# Side-chain choices in a minibinder for a DUF4440 protein

The target was a DUF4440 domain-containing protein from Bacteroidota. Its binding site combined helices and strands rich in aromatic residues with a border of mostly polar loops.

Target sequence: MRKKAFKFQTLYLSFLMIIGLNLTQAQEKKVAPTSQELYNEIAAMDTALFDAFNAKDMAKFKPLFTEDLEWYQDNGGLLSYETVFSNFEKMFENENKLTRQLVKGRLEVHPIKDFGAIETGVHQFRHIENGKEEIGTFKFMAIWKKVNNQWKISRMISYDH

Starting minibinder, 63 residues long: VEYDFDEIYEINSNSPTARRARRALERARRAAARGDDELTEESLTLYYQLLAQGMFAFGEEDR

Backbone model:
């Protein structure tokens, strides 16, 4: 009897702790986040996006974009979701070792009222060319939209190519 | 090995990155035409790496 009561109380306390954490997260998502909360959410989404990119995991990468994606490029014009993913599908099938990392301390996140967020920062792309590591360093901008309580990129802007 | 160049997106710009990407793609096309699969795949690898960098770039920054 005492051992069963102790096990139930331990499980109950653990369950309340898990429920309490989930309720805190759900409440933060139901109320407009503070600027620090928004920053943390978008930074986590950036990590998820580029972990999938670095692993060449299309099944994780592609769902992080809206199907009405618009990608504005000064060298390519306005690219649709279909054109963007035609390129990325070929790139992910290629046996390349390209990886992307954020430059620490440069990420900025700004709210877009009733829509989502602006993400800007500096990132580096690393690949091997002729046995040597090559590093490209670039600024970037992404527009994130919250769709059914999930963050997805809806617009990308690239220029100065 | 067969290569499908019809679906490969080409960058149409005079930026340094775009010129490198176009040269890599042109090298891949020529290598494929002569059956040099190793150079074709190396050149396409470079092309897709430059394309991906260009797609995510918003101005270049040193270092």
């Amino acid at each position: 009897m005492r051992k069963k009561a102790f096990k139930f109380q331990t499980l109950y306390l653990s369950f309340l702790m898990i429920i309490g954490l989930n309720l805190t997260q759900a409440q933060e998502k139901k109320v407009a986040p503070t600027s620090q909360e928004l920053y943390n959410e978008i930074a986590a989404m950036d990590t998820a996006l580029f972990d999938a990119f670095n692993a060449k995991d299309m099944a994780k990468f592609k769902p992080l974009f809206t199907e009405d994606l618009e990608w504005y490029q000064d060298n390519g014009g306005l690219l649709s979701y279909e054109t963007v993913f035609s390129n990325f599908e070929k790139m992910f099938e290629n046996e390349n070792k390209l990886t992307r990392q954020l430059v620490k301390g440069r990420l900025e996140v700004h709210p877009i009222k009733d829509f989502g967020a602006i993400e800007t920062g500096v990132h580096q792309f690393r690949h091997i060319e002729n046995g040597k590591e090559e590093i490209g360093t670039f600024k970037f901008m992404a527009i994130w939209k919250k769709v059914n309580n999930q963050w997805k990129i809806s617009r990308m802007i690239s220029y100065d190519h | 090995v067969e290569y499908d160049f019809d679906e490969i997106y080409e960058i149409n710009s005079n930026s340094p990155t775009a010129r490198r990407a176009r040269r890599a793609l042109e090298r891949a096309r020529r290598a494929a035409a002569r059956g040099d699969d190793e150079l074709t795949e190396e050149s396409l690898t470079l092309y897709y790496q430059l394309l991906a960098q260009g797609m995510f770039a918003f101005g270049e920054e040193d270092r």

In the starting model, the binder's second helix lay against target residues including Trp71, Phe88 and Phe125. The following loop ran alongside the target's Lys139 and Tyr159, while the binder's N-terminal loop reached the target's Asn75 and Asn87. All structures and outcomes described here were predicted by computation, and none was tested in the laboratory. Each candidate carried one or two swaps in the binder and was compared with the baseline, the best design up to that point.

## The second helix and its flanking loops

The first candidate changed leucine 51 to glycine, and the predicted effect was positive. Leucine had rested against the target's Asn87, whereas glycine made no lasting contact. Elsewhere, the binder's Gln49 gained a hydrogen bond to the backbone of the target's Lys97, although its Ser13 and Ala57 lost contacts. The helix may have settled more favorably, but the contacts offered no clear reason. This candidate became the baseline.

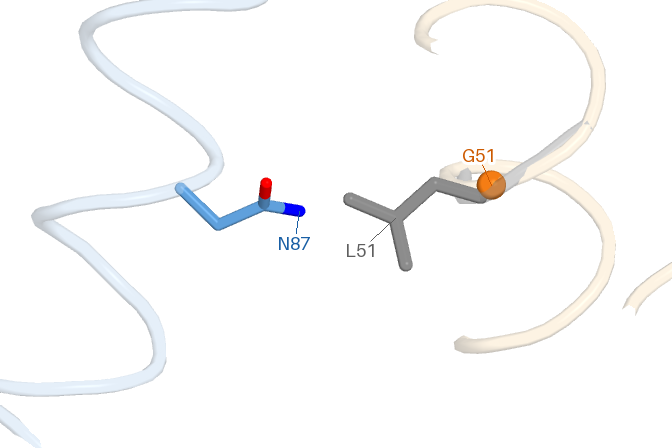
Leucine 51 to glycine, with the old side chain in gray, the new residue in orange and the target's Asn87 in blue. In every panel, a dashed line is a polar contact in that particular model; the text follows the consensus of the predictions, so the two can differ.

Swapping glutamine 49 to leucine together with alanine 57 to valine had a strongly negative predicted effect. Leu49 reached the target's Phe125 and Phe138 but, lacking an amide, could not keep the hydrogen bond to Lys97, and the binder shifted position. Val57 kept alanine's contacts. This pointed toward position 49, though the pair did not separate the two swaps.

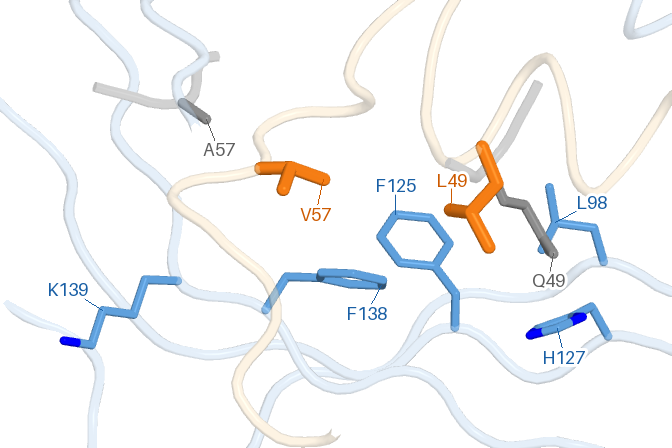
Glutamine 49 to leucine and alanine 57 to valine near the target's Leu98, Phe125 and Phe138, with the old binder laid onto the new pose.

For asparagine 12 to serine, the predicted effect was neutral. Asparagine had both packed against and hydrogen-bonded to the target's loop at Asn75 and Gly76. The smaller serine gave up the packing but bonded to the backbone of both residues, apparently an even exchange. The baseline kept asparagine.

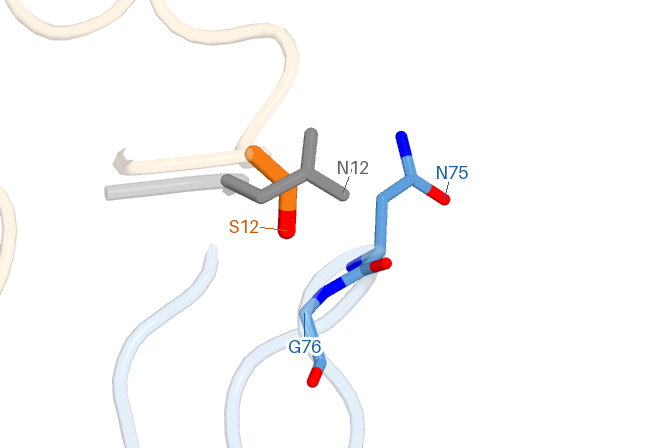
Asparagine 12 to serine beside the target's Asn75 and Gly76.

Changing leucine 44 to lysine gave a negative predicted effect. Both side chains only grazed the target's Asn94, so direct contacts did little to explain the result. Farther along the helix, the binder's Gln53 lost touch with the target's Leu98.

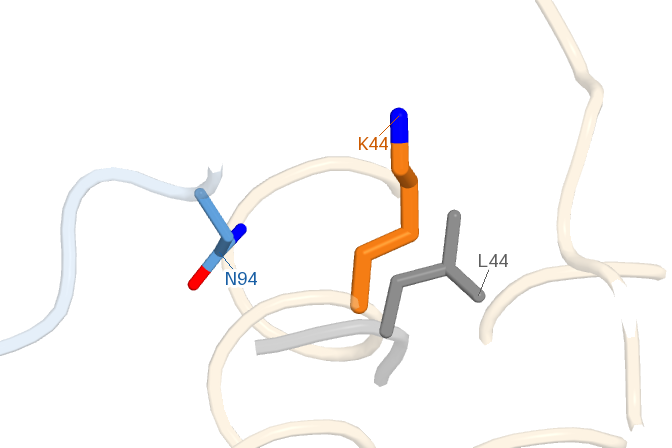
Leucine 44 to lysine near the target's Asn94.

## The aromatic pocket and its rim

The predicted effect of glutamine 53 to tryptophan was strongly negative. Glutamine had fitted against the target's Leu98, Phe125 and Phe138 while hydrogen-bonding to His127. With tryptophan, the binder could not be placed reliably. Aromatic neighbors can favor another ring, but there was probably too little room here for one.

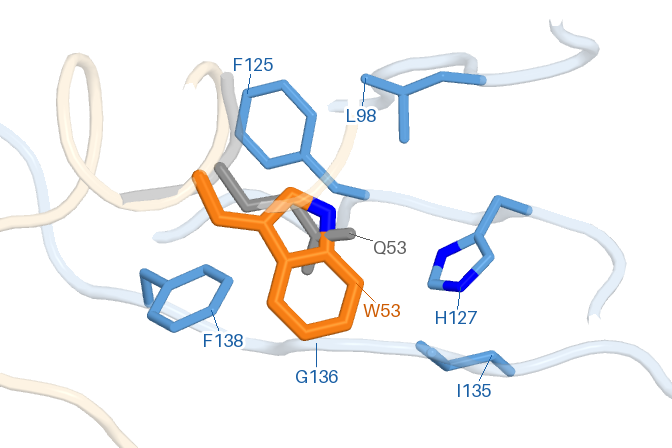
Glutamine 53 to tryptophan among the target's Leu98, Phe125, His127 and Phe138.

The next candidate paired phenylalanine 56 to leucine with phenylalanine 58 to leucine, and its predicted effect was negative. Phe56 had occupied a pocket formed by the target's Phe50, Phe53, Trp71, Phe88, His123, Phe125 and Met156. Leu56 stayed there but no longer packed against Phe88, His123 or Met156, while Leu58 kept all of its predecessor's partners. An underfilled pocket was the likelier cause, although neither swap was tried alone.

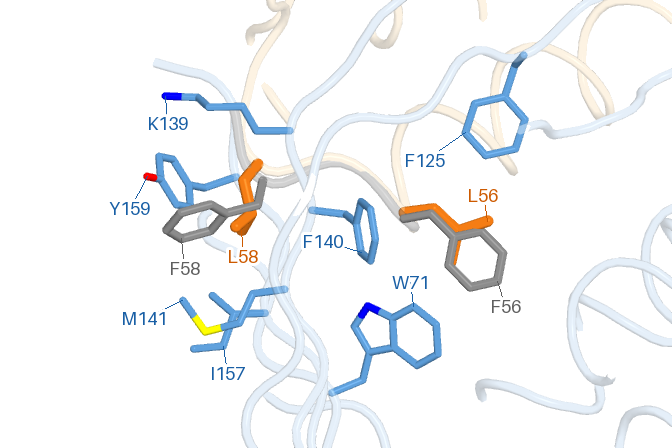
Phenylalanines 56 and 58 to leucine, with the target's Trp71, Phe125, Phe140 and Tyr159.

Threonine 45 to alanine had a large negative predicted effect. Threonine had hydrogen-bonded to the target's Asn94 and leaned on both Asn94 and Asn96, and without it no dependable complex emerged. Alanine generally suits a helix well, so the loss more plausibly came from removing the hydroxyl and methyl groups that fitted this polar loop.

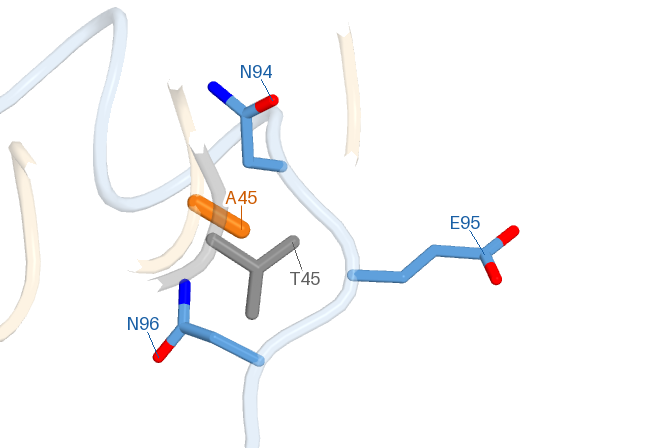
Threonine 45 to alanine beside the target's Asn94, Glu95 and Asn96.

With phenylalanine 56 to histidine, the predicted effect was strongly negative. Histidine touched the target's Phe50, His123, Phe140 and Met156 but lost Phe53, Trp71, Phe88 and Phe125, along with the backbone hydrogen bond to His123. Its smaller, more polar ring seemed a poor match for a largely hydrophobic pocket.

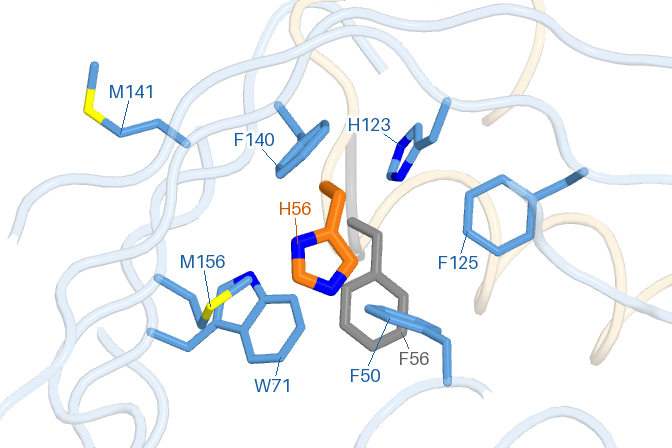
Phenylalanine 56 to histidine among the target's Phe50, Trp71, His123, Phe140 and Met156.

Changing tyrosine 48 to glutamate produced a strongly negative predicted effect. The tyrosine had lain across the target's Lys90, Met91 and Asn94, whereas the glutamate candidate had no trustworthy placement. A broad ring can cover methionine and the hydrocarbon stretch of lysine, which a small charged group presumably could not do.

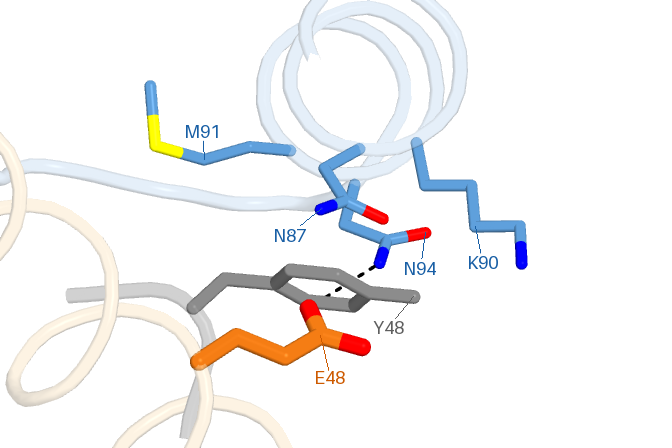
Tyrosine 48 to glutamate near the target's Asn87, Lys90, Met91 and Asn94.

For glutamine 49 to asparagine, the predicted effect was large and negative. Asparagine still touched the target's Leu98 and His127 but lost Asn96 and the hydrogen bond to the Lys97 backbone. It carries the same amide on a chain one carbon shorter. Together with the earlier leucine candidate, this suggested that the position needed both a polar tip and enough reach.

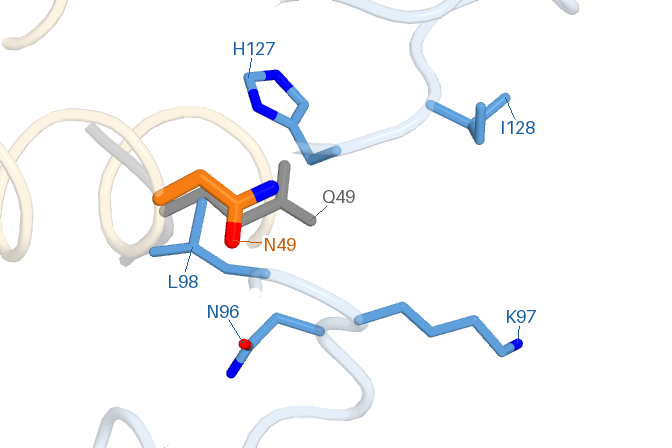
Glutamine 49 to asparagine beside the target's Asn96, Lys97, Leu98 and His127.

Phenylalanine 56 to valine was strongly negative in its predicted effect. The extensive contacts of the ring gave way to an uncertain binding arrangement. Valine is hydrophobic but short, and its branching close to the backbone is awkward in a helix. Like leucine and histidine, it probably left too much of the pocket empty.

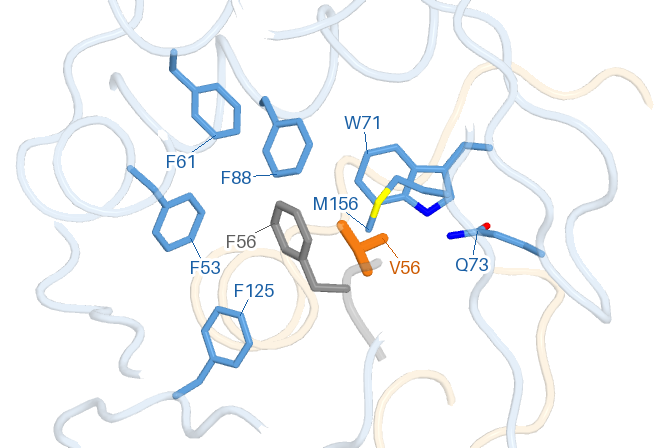
Phenylalanine 56 to valine, laid onto the earlier design's pose, with the target's Phe53, Trp71, Phe88 and Phe125.

## The helix end and the loop contacts

Swapping glycine 54 to valine had a positive predicted effect. Either residue only brushed the target's Ser158, and the binder's Ala52, Gln53 and Met55 each shed some packing, so the contacts did not account for the gain. Replacing a flexible glycine may have steadied the end of the helix. Val54 joined Gly51 in the baseline.

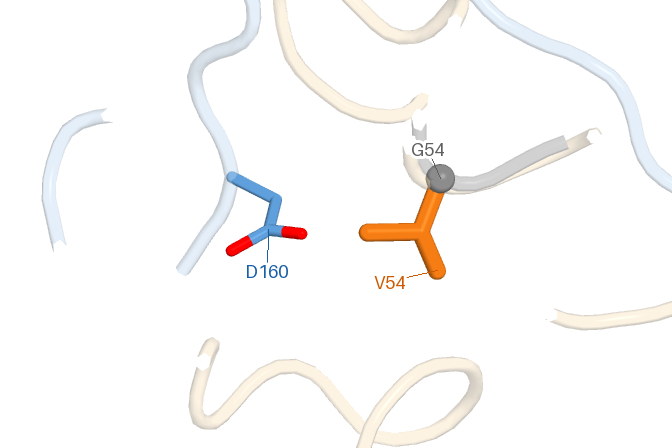
Glycine 54 to valine, shown with the target's Asp160.

A candidate combining tyrosine 9 to proline and threonine 45 to serine had a strongly negative predicted effect. Proline kept contact with the target's Asn87 but lost tyrosine's hydrogen bond to Gln73 and its packing against Leu79. Serine bonded to the backbone of the target's Glu95, giving up threonine's contacts with Asn94 and Asn96. The binder's Gln49 also moved its hydrogen bond from the target's Lys97 to Leu98. Either swap, or both, could have been responsible.

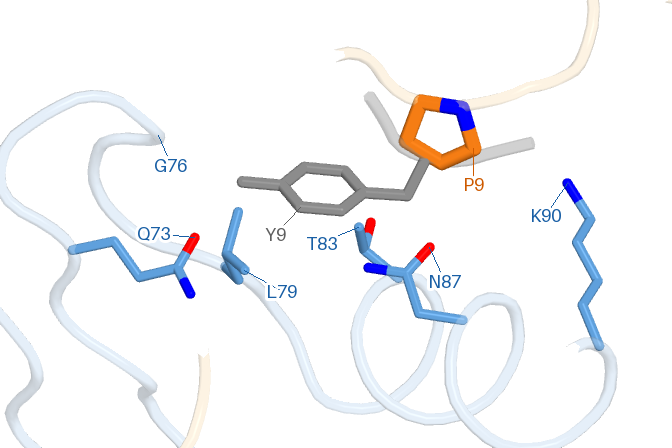
Tyrosine 9 to proline near the target's Gln73, Leu79, Thr83 and Asn87.

The predicted effect of glycine 59 to lysine was negative. Backbone hydrogen bonds to the target's Lys139 and Tyr159 persisted, leaving no lost contact to blame. The loop may have relied on glycine's flexibility, or a positive charge may have been unwelcome near the target's lysine.

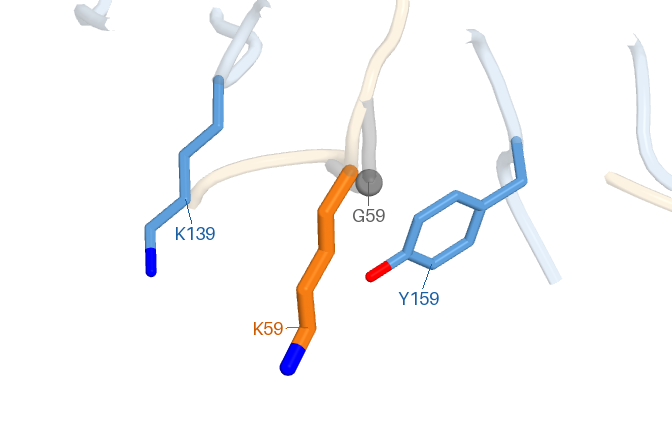
Glycine 59 to lysine beside the target's Lys139 and Tyr159.

Glutamine 53 to tyrosine brought a large negative predicted effect. In this baseline, glutamine lay against the target's Phe125 and Phe138 without its earlier bond to His127. Tyrosine, like tryptophan, left the binder's placement unresolved, which suggested crowding by a rigid ring more than the loss of a hydrogen bond.

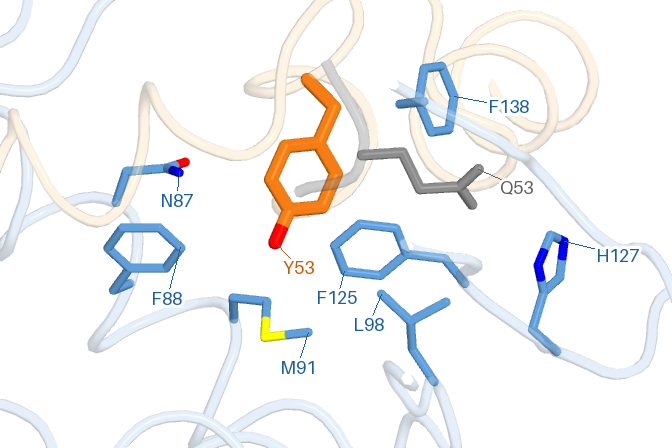
Glutamine 53 to tyrosine, laid onto the earlier design's pose, with the target's Leu98, Phe125, His127 and Phe138.

When asparagine 12 to arginine was combined with phenylalanine 58 to valine, the predicted effect was positive. Arginine rested on the target's Asn75, as asparagine had. Valine kept the backbone hydrogen bond to the target's Lys139 and the packing against Phe140, Ile157 and Tyr159, trading contact with Met141 for packing against Lys139. The binder's Met55 lost a backbone hydrogen bond to the target's Ser158. Valine's preference for extended backbones may have suited pairing with a strand, but neither swap could be credited alone. Both entered the baseline.

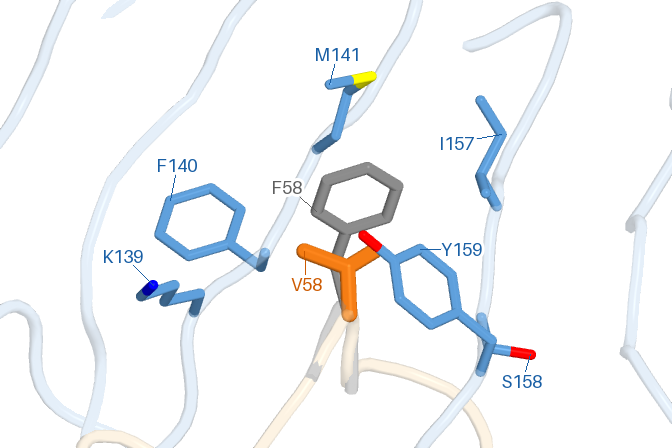
Phenylalanine 58 to valine among the target's Lys139, Phe140, Met141, Ile157 and Tyr159.

Glycine 51 to methionine had essentially no predicted effect. Methionine added packing against the target's Asn87 and Met91, and the binder's Val54 and Ala57 gained backbone hydrogen bonds to the target's Ser158. Meanwhile, the binder's Tyr9 and Asn14 lost contacts, perhaps offsetting those gains. Since methionine was tolerated, bulk alone could not explain leucine's earlier disadvantage. Glycine was retained.

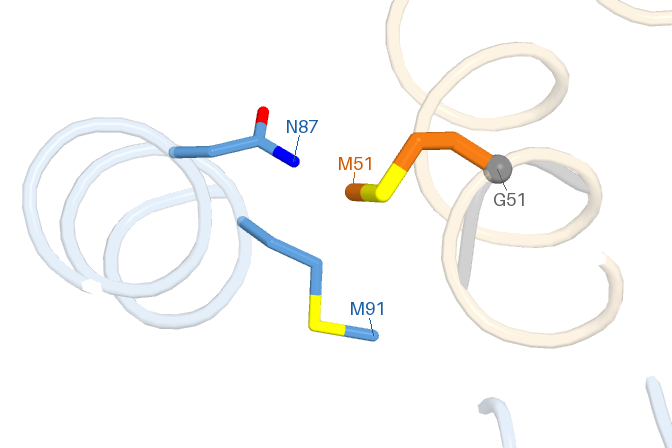
Glycine 51 to methionine beside the target's Asn87 and Met91.

For asparagine 14 to valine, the predicted effect was neutral. A hydrogen bond to the target's Asn75 was replaced by one between the valine backbone and that of the target's His161. Such bonds need no polar side chain, which may explain why the amide was dispensable. The baseline stayed as it was.

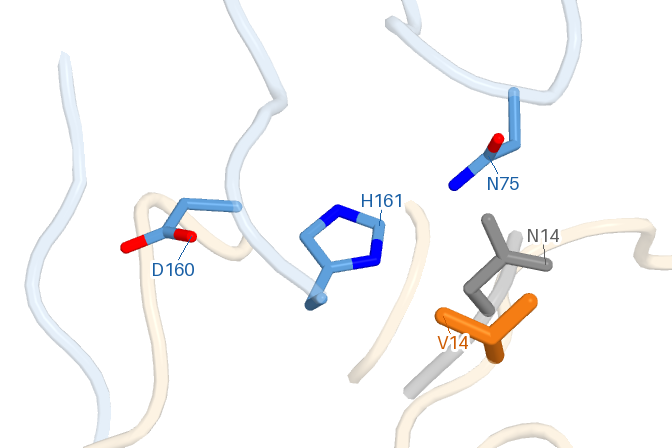
Asparagine 14 to valine near the target's Asn75, Asp160 and His161.

## The interface as a whole

The best design carried leucine 51 to glycine, glycine 54 to valine, asparagine 12 to arginine and phenylalanine 58 to valine. Relative to the start, their combined predicted effect was strongly positive, and the interface was modelled with confidence.

Best sequence: VEYDFDEIYEIRSNSPTARRARRALERARRAAARGDDELTEESLTLYYQLGAQVMFAVGEEDR

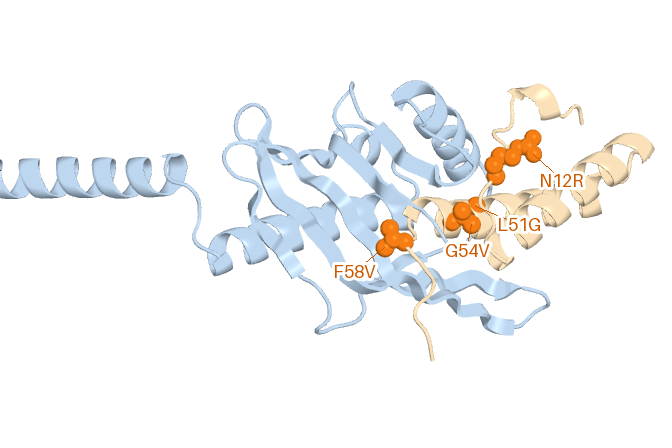
The whole final complex, with the target in pale blue, the binder in pale orange and the side chains that differ from the start as orange spheres.

The predictions favored a binder anchored by its second helix, with Phe56 filling the target's aromatic pocket and Tyr48 covering the target's Lys90 and Met91. They also favored polar side chains of a particular size: Thr45 against the target's Asn94 loop, Gln49 reaching the target's Lys97 backbone, and a slender Gln53 beside the target's Phe125 and Phe138. Beyond the helix, the preferred binder paired its backbone with the target's Lys139 and Tyr159, using a hydrophobic residue at 58, where valine sufficed, and glycine at 59.

At the binder's margins, valine was preferred to glycine at 54, glycine and methionine served about equally at 51, and positions 12 and 14 tolerated change. Tyr9 appeared worth keeping, though it was altered only in a pair. The predictions argued against smaller or more polar residues at binder position 56, large rings at 53, shortened side chains at 45 and 49, glutamate at 48, and lysine at 44 or 59.